# Designing a minibinder against a putative Flavobacteriales endonuclease

The target, a putative endonuclease from Flavobacteriales, or possibly one domain of it: MKNYYVYIIKCSDKSYYVGITNNIERRIFEHQEGIDPYSYTFKRRPIELMFKKEFINVDQAIQFEKQLKGWSRKKKEAIINNQWDKLSELSKNNQDSSTGSE

The starting binder, 78 residues long: MPERLITPRQKKRVLELIQKVKEKHPQVKAQFDVVEEKVKGMSSTADVFIFVANKLMDYLGDADADLPEELYDIRLNQ

Predicted structure:
């Protein structure tokens, strides 16, 4: 049984890479080991997994990945840091609900 | 979770998209030759979709935003 993940990794140049996968452990291993020298992340290792969100439905994962790629750096950092109060200005976006944590 | 087998029609459309990528972006042709060979051996529609989506992002990034949309259309239209 496979789940789908949308994730953010932080690269060595401090850039964020948003990706989608059905095997997060294998995908992170591929990024870290530099298996693909043509990948965006190859020259930007080491990388660090900063966020992941699990989906059962691949189409929901795709829509979230597309939305997340369009977010500003500050919005990406807000979800990385689990800062739901800072996401209040994001409440109009089609994303996970804000829980109101302090 | 449902494992759907990719239909011959869906696989043909994915392979045609890969060919389009190679024609539009010859600098990544060799990389997509490998992608094409891998897709030919795959049977899960979700696995094919994710694999190709990852390779579009890895090798092209946002250089051709229409290609990921075409891939999603194949997924949604079976």
């Amino acid at each position: 049984m496979k789940n789908y993940y949308v994730y953010i990794i932080k690269c060595s140049d401090k850039s964020y890479y948003v990706g989608i996968t059905n095997n997060i452990e294998r995908r992170i291993f591929e990024h870290q080991e530099g298996i693909d020298p043509y990948s965006y992340t190859f020259k930007r290792r080491p990388i660090e997994l900063m966020f992941k969100k699990e989906f059962i439905n691949v189409d929901q994962a795709i829509q979230f990945e597309k939305q997340l790629k369009g977010w500003s750096r500050k919005k990406k950092e807000a979800i990385i840091n689990n800062q739901w109060d800072k996401l209040s200005e994001l409440s109009k976006n089609n994303q996970d609900s804000s829980t109101g944590s302090e | 979770m449902p494992e759907r087998l990719i239909t011959p029609r869906q696989k043909k459309r994915v392979l045609e998209l890969i060919q389009k990528v190679k024609e539009k972006h010859p600098q990544v042709k060799a990389q997509f030759d490998v992608v094409e060979e891998k897709v030919k051996g795959m049977s899960s529609t979700a696995d094919v979709f994710i694999f190709v989506a990852n390779k579009l992002m890895d090798y092209l990034g946002d250089a051709d935003a229409d290609l990921p949309e075409e891939l999603y259309d194949i997924r949604l239209n079976q």

The site spans the target's strand residues Tyr4 and Tyr17 to Thr21, a loop carrying Asp36 and Tyr38, and helical residues including Arg27 and Val58 to Lys69. The binder meets it mainly through helices 3 and 4. Nothing here is tested in a lab: all structures and effects on binding come from a model.

Each step alters the running best, initially the starting design. Substituted residues are always the binder's, and the partners they touch are the target's.

## 1. M57L/Y72R/L76E

Met57 rests on the target's Tyr17 and Lys69. Tyr72 lies against Ile62 and Lys66 and hydrogen-bonds to Glu65, while Leu76 grazes Asp59. How does M57L/Y72R/L76E fare?

It underperforms in silico, and the model cannot place it reliably. Lost packing or a new acid near the target's Asp59 could be responsible, but the three substitutions cannot be separated.

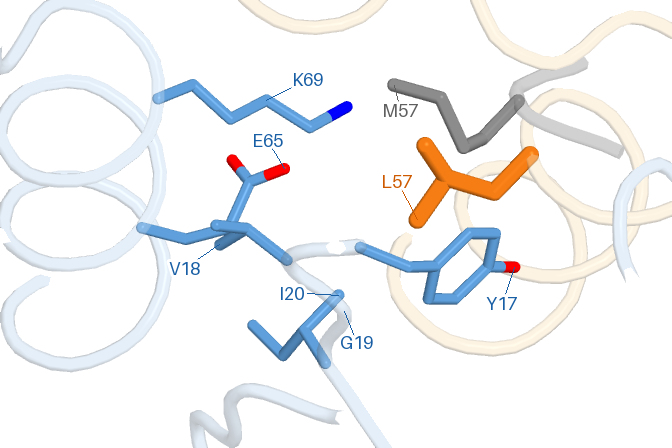
M57L near the target's Tyr17, Glu65 and Lys69, with the old side chain gray, the new one orange and target residues blue. Only one of the repeated predictions is pictured each time, with dashes for its possible hydrogen bonds; only those that persist from model to model count as bonds in the text.

## 2. M57L

What does M57L do alone, at the helix 3 position touching the target's Tyr17 and Lys69?

Predicted affinity decreases, again without a dependable pose. Leucine is shorter than methionine and also nonpolar, so it may give up reach and gain nothing in return.

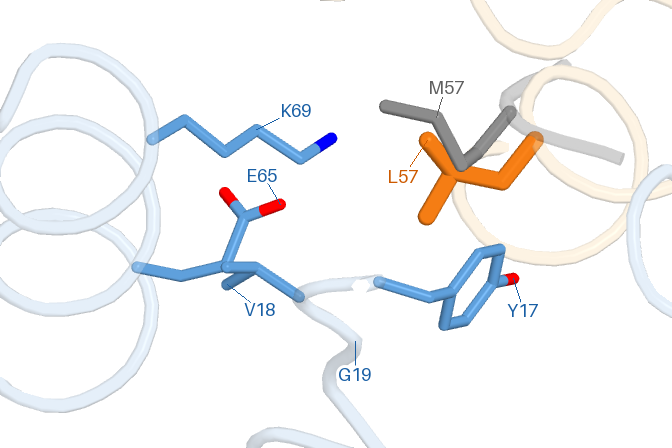
M57L beside the target's Tyr17, Val18, Glu65 and Lys69.

## 3. A46V

Ala46, in helix 3, only brushes the target's Tyr4. What follows from the larger side chain of A46V?

Predicted affinity is essentially unchanged. Valine settles against the target's Tyr4 and Val58, but the added contact brings no clear benefit. The starting design remains the running best.

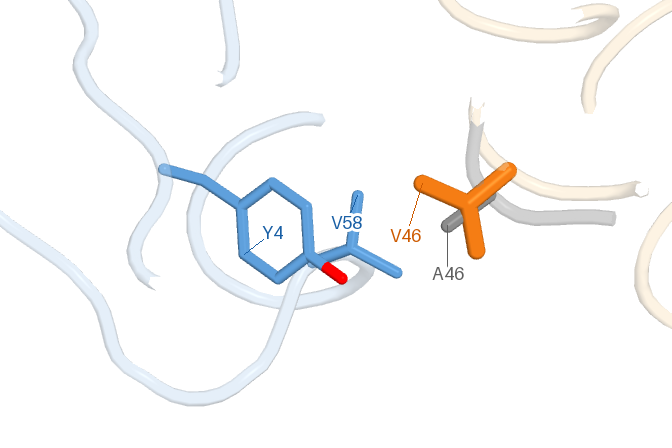
A46V with the target's Tyr4 and Val58.

## 4. A46M/I50S/D58F

Besides Ala46, this step alters Ile50, which lies on the target's Tyr4 and Ile20, and Asp58. That aspartate forms a salt bridge with Arg27, hydrogen-bonds to Tyr17, touches Ser39 and sits near the like-charged Asp36. What is the effect of A46M/I50S/D58F?

Predicted affinity is far lower, and the binding mode becomes uncertain. Serine offers little nonpolar surface and phenylalanine cannot form a salt bridge, so either might contribute.

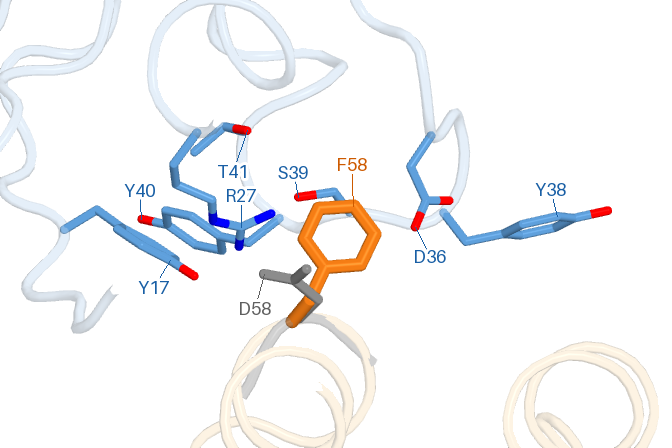
D58F overlaid on the earlier design's pose, near the target's Tyr17, Arg27 and Asp36.

## 5. F49N/K55L/Y59K

Phe49 skims the target's Ile62. Lys55 forms a salt bridge with Asp36, and Tyr59 hydrogen-bonds to that same acid while leaning on it and Tyr38. Where does F49N/K55L/Y59K leave the design?

It is greatly inferior by the score, with no trustworthy pose. Replacing both residues that hold the target's Asp36 is a plausible cause, though F49N may also matter.

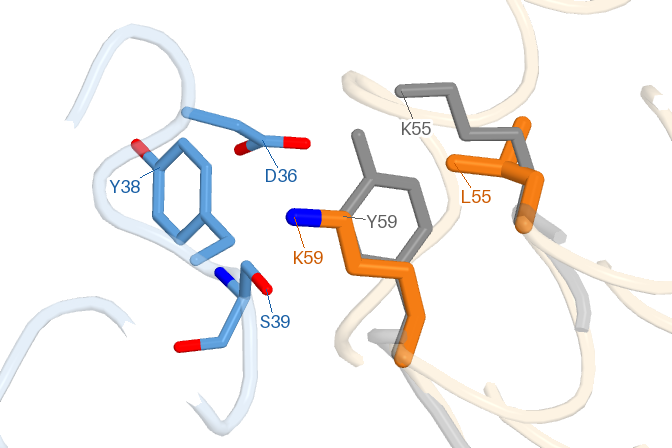
Y59K and K55L superimposed on the earlier pose, with the target's Asp36, Tyr38 and Ser39.

## 6. A46L/D58A/L76F

A46L/D58A/L76F enlarges two residues that lightly touch the target's Tyr4 and Asp59, and trims away the carboxylate facing Arg27 and Tyr17. What is the net result?

Predicted affinity decreases sharply, and no convincing complex emerges. Suspicion falls on the binder's Asp58 again, although it has yet to be changed alone.

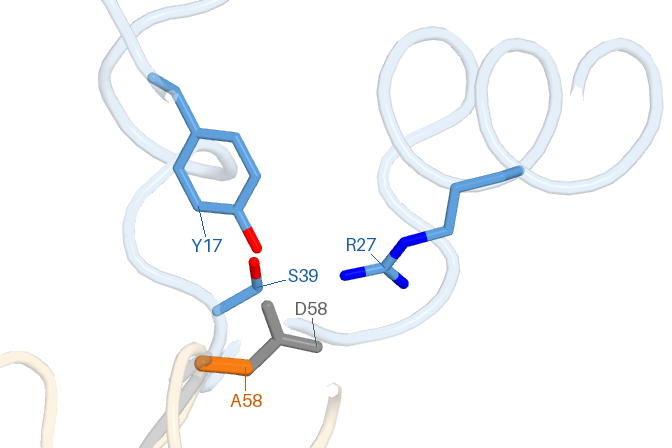
D58A placed on the earlier pose, beside the target's Tyr17, Arg27 and Ser39.

## 7. D58E/L76I

D58E/L76I lengthens the acid paired with the target's Arg27 and reshapes the leucine grazing Asp59. How do these conservative substitutions compare with the running best?

The variant underperforms badly in silico and cannot be positioned with confidence. Charge alone may be insufficient at binder position 58, since an extra methylene could displace the carboxylate. L76I prevents a firm conclusion.

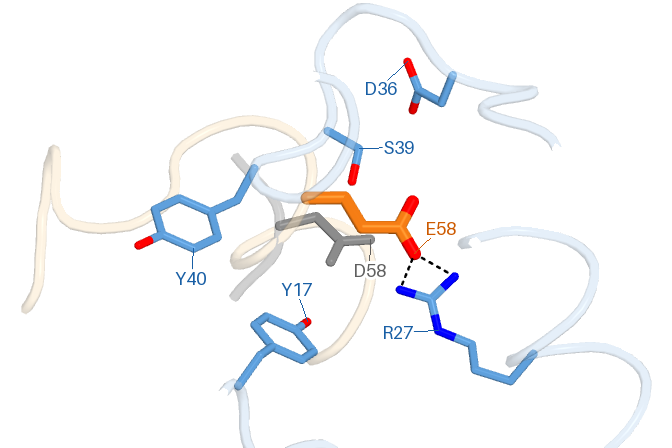
D58E among the target's Tyr17, Arg27, Asp36 and Tyr40.

## 8. D58Q

D58Q puts a neutral amide in place of the acid that binds the target's Arg27 and Tyr17 but lies close to Asp36. Which way does the balance tip?

Predicted affinity is much lower, with no reliable pose. This substitution isolates the position. Together with the phenylalanine, alanine and glutamate variants, it suggests a need for both negative charge and short reach.

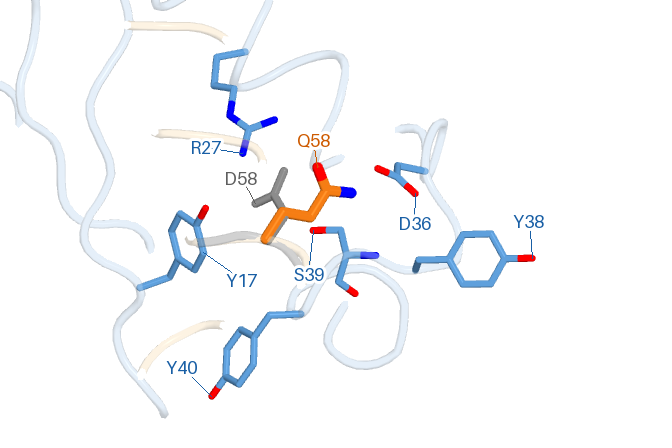
D58Q mapped onto the earlier pose, near the target's Tyr17, Arg27 and Asp36.

## 9. N54Q/M57N

Asn54 hydrogen-bonds to the backbone of the target's Ile20 and touches Arg27, while Met57 rests on Tyr17 and Lys69. What happens with N54Q/M57N?

Predicted affinity increases, making this the running best. Gln54 keeps the old contacts. Asn57 stays against Tyr17 and adds hydrogen bonds to Glu65, Lys69 and the Val18 backbone, and the binder's Leu76 now rests on Asp59. An amide both donates and accepts hydrogen bonds, which probably suits these polar surroundings, though the gain belongs to the pair.

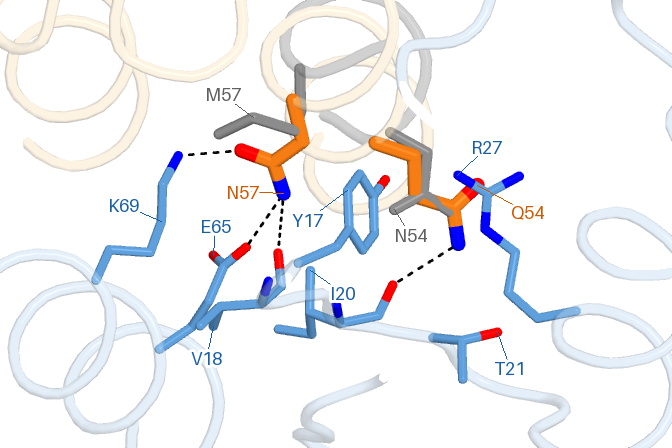
M57N and N54Q with the target's Tyr17, Val18, Ile20, Arg27, Glu65 and Lys69.

## 10. E3R/K55A/E69R

Glu3 brushes the target's Tyr4, Lys55 pairs with Asp36 near the positive Arg27, and Glu69 touches Lys66. How does E3R/K55A/E69R perform?

By the score, it is inferior. Arg3 and Ala55 make no lasting contact, and Arg69 hardly reaches the target's Lys66. Losing the salt bridge and setting two positive charges near each other could both cost something.

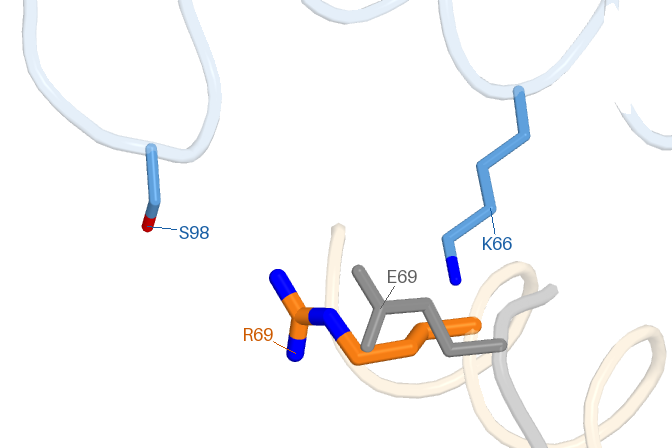
E69R with the target's Lys66 and Ser98.

## 11. T45Y

Thr45, in helix 3, has no persistent contact with the target. What comes of T45Y?

It outperforms the running best by a wide margin in silico and takes its place. Tyr45 lies against the target's Val58 and Asp59 and hydrogen-bonds to Asp59, so its ring and hydroxyl appear well matched to this mixed surface. The binder's Glu3 and Arg4 gain salt bridges to Lys2 and Asp59, respectively, while its Tyr59, Tyr72 and Leu76 lose some packing.

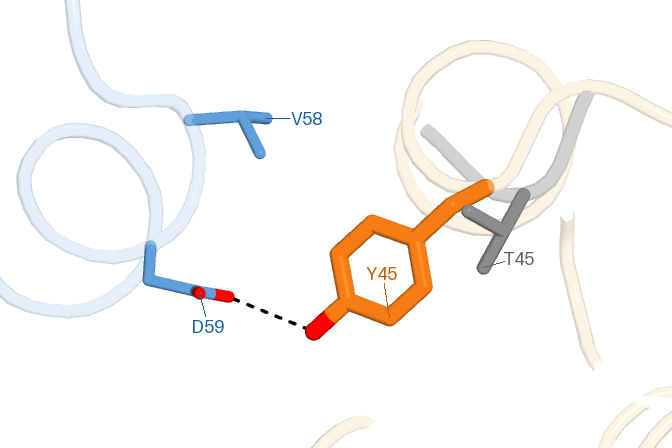
T45Y next to the target's Val58 and Asp59.

## 12. Q31M/N57W/Y72S

Gln31, in helix 2, touches the target's Tyr38. Asn57 hydrogen-bonds to Glu65 and Lys69, and Tyr72 covers Ile62 while bonding to Glu65. What does Q31M/N57W/Y72S do?

Predicted affinity decreases steeply. Met31 keeps the Tyr38 contact, but Trp57 merely leans on Tyr17 and Lys69, and Ser72 scarcely reaches Lys66. The binder's Gln54 and Asp58 also lose hydrogen bonds, hinting that tryptophan's bulk or the missing tyrosine ring unsettles the wider interface.

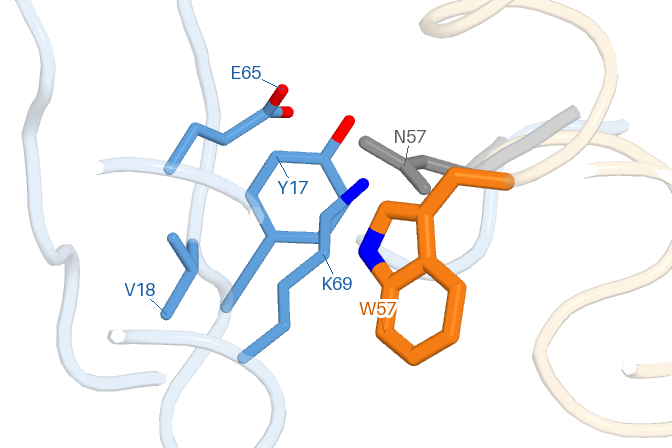
N57W near the target's Tyr17, Val18, Glu65 and Lys69.

## 13. A30E

Ala30, in helix 2, makes no regular contact with the target. Does the charge added by A30E matter?

The two designs are about level by the score, so the running best stands. Glu30 finds no partner either, which probably explains the indifference.

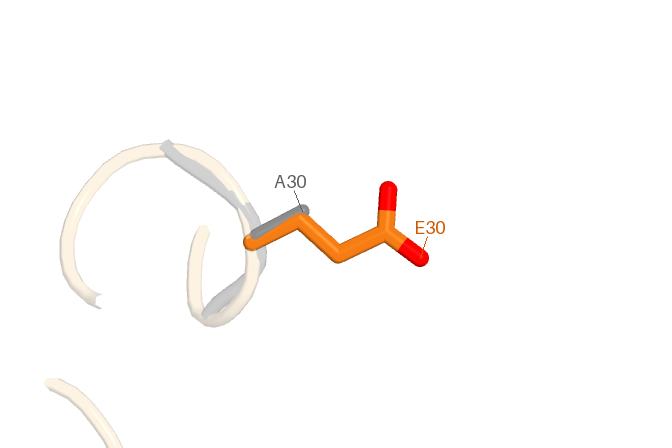
A30E, with no target residue near enough to draw.

## 14. I50V/Y59I

Ile50 nestles against the target's Tyr4, Ile20, Thr21 and Val58, and Tyr59 engages Asp36 and Tyr38. What is the result of I50V/Y59I?

Predicted affinity is far lower. Val50 loses only Val58, whereas Ile59 forfeits the hydrogen bond and just grazes Tyr38. The salt bridge from the binder's Lys55 to Asp36 disappears too. A loosened hold on this loop seems the likelier cause, but neither substitution is isolated.

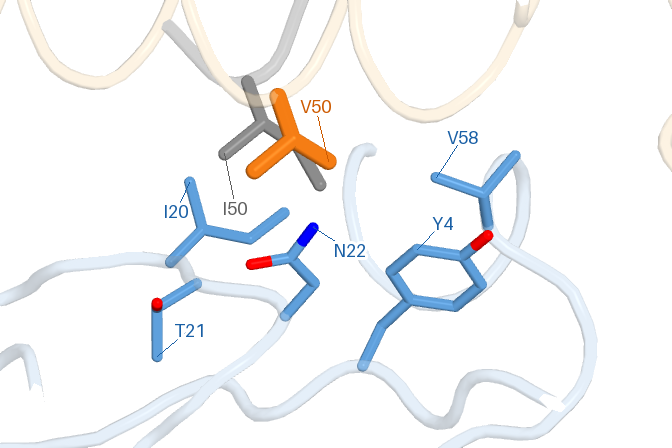
I50V amid the target's Tyr4, Ile20, Thr21 and Val58.

## 15. M1E/P8E/R75F

Met1 and Pro8 make no stable target contacts, while Arg75, in helix 4, forms a salt bridge with Asp59 and touches Ile62. How does M1E/P8E/R75F compare?

It is superior by the score and becomes the running best. Neither glutamate engages the target. Phe75 gives up the salt bridge but stays on Ile62, and the binder's Phe49 now packs against Ile20 and Ile62. A fuller nonpolar cluster may explain the gain, although the glutamates could contribute indirectly.

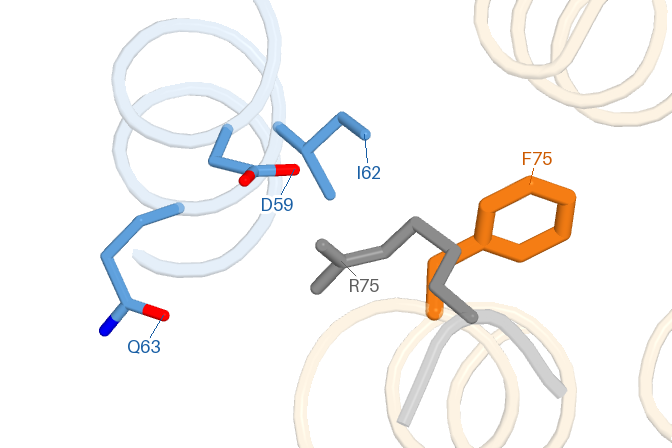
R75F beside the target's Asp59, Ile62 and Gln63.

## 16. N57L

Asn57 touches the target's Tyr17 and hydrogen-bonds to Glu65, Lys69 and the Val18 backbone. What happens when N57L substitutes a nonpolar side chain of similar shape?

The design underperforms in silico, so asparagine stays. Leu57 retains only the Tyr17 contact. With size nearly constant, the lost hydrogen bonds are the probable reason.

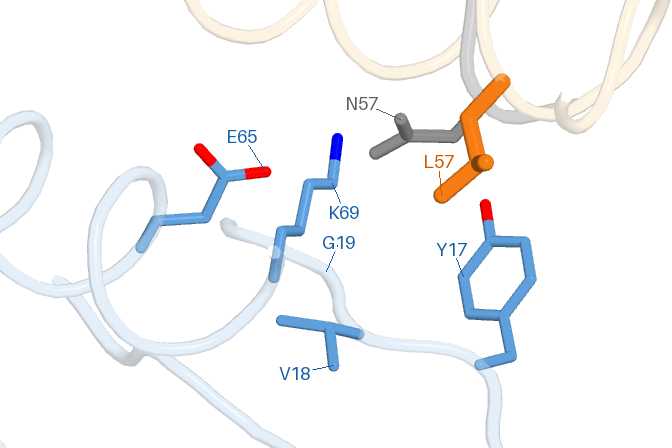
N57L with the target's Tyr17, Val18, Glu65 and Lys69.

## What this target wants from a binder

The best design overall comes from step 15 and carries M1E/P8E/T45Y/N54Q/M57N/R75F: EPERLITERQKKRVLELIQKVKEKHPQVKAQFDVVEEKVKGMSSYADVFIFVAQKLNDYLGDADADLPEELYDIFLNQ

Its predicted affinity is far higher than the starting design's, and its interface is modelled with confidence.

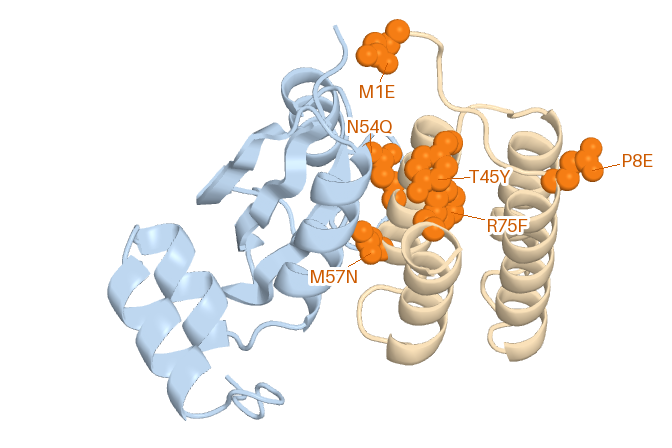
The whole final complex, with the target pale blue, the binder pale orange and side chains that differ from the start as orange spheres.

The predictions favor a binder that holds the site through helix 3. The clearest evidence, from single substitutions, supports tyrosine at 45 against the target's Val58 and Asp59, asparagine at 57 among Val18, Glu65 and Lys69, and aspartate at 58 facing Arg27 and Tyr17.

Grouped substitutions give softer support to the rest. The binder's Lys55 and Tyr59 hold the target's Asp36 loop, and its Gln54 bonds to the Ile20 backbone. Its Phe49, Ile50, Tyr72 and Phe75 supply large nonpolar surfaces over the target's Tyr4, Ile20 and Ile62.

The predictions disfavor leucine at binder position 57, every replacement tried at 58, and combinations that remove the tyrosine at 59 or 72 or the lysine at 55. Valine at 46 and glutamate at 30 make little computed difference.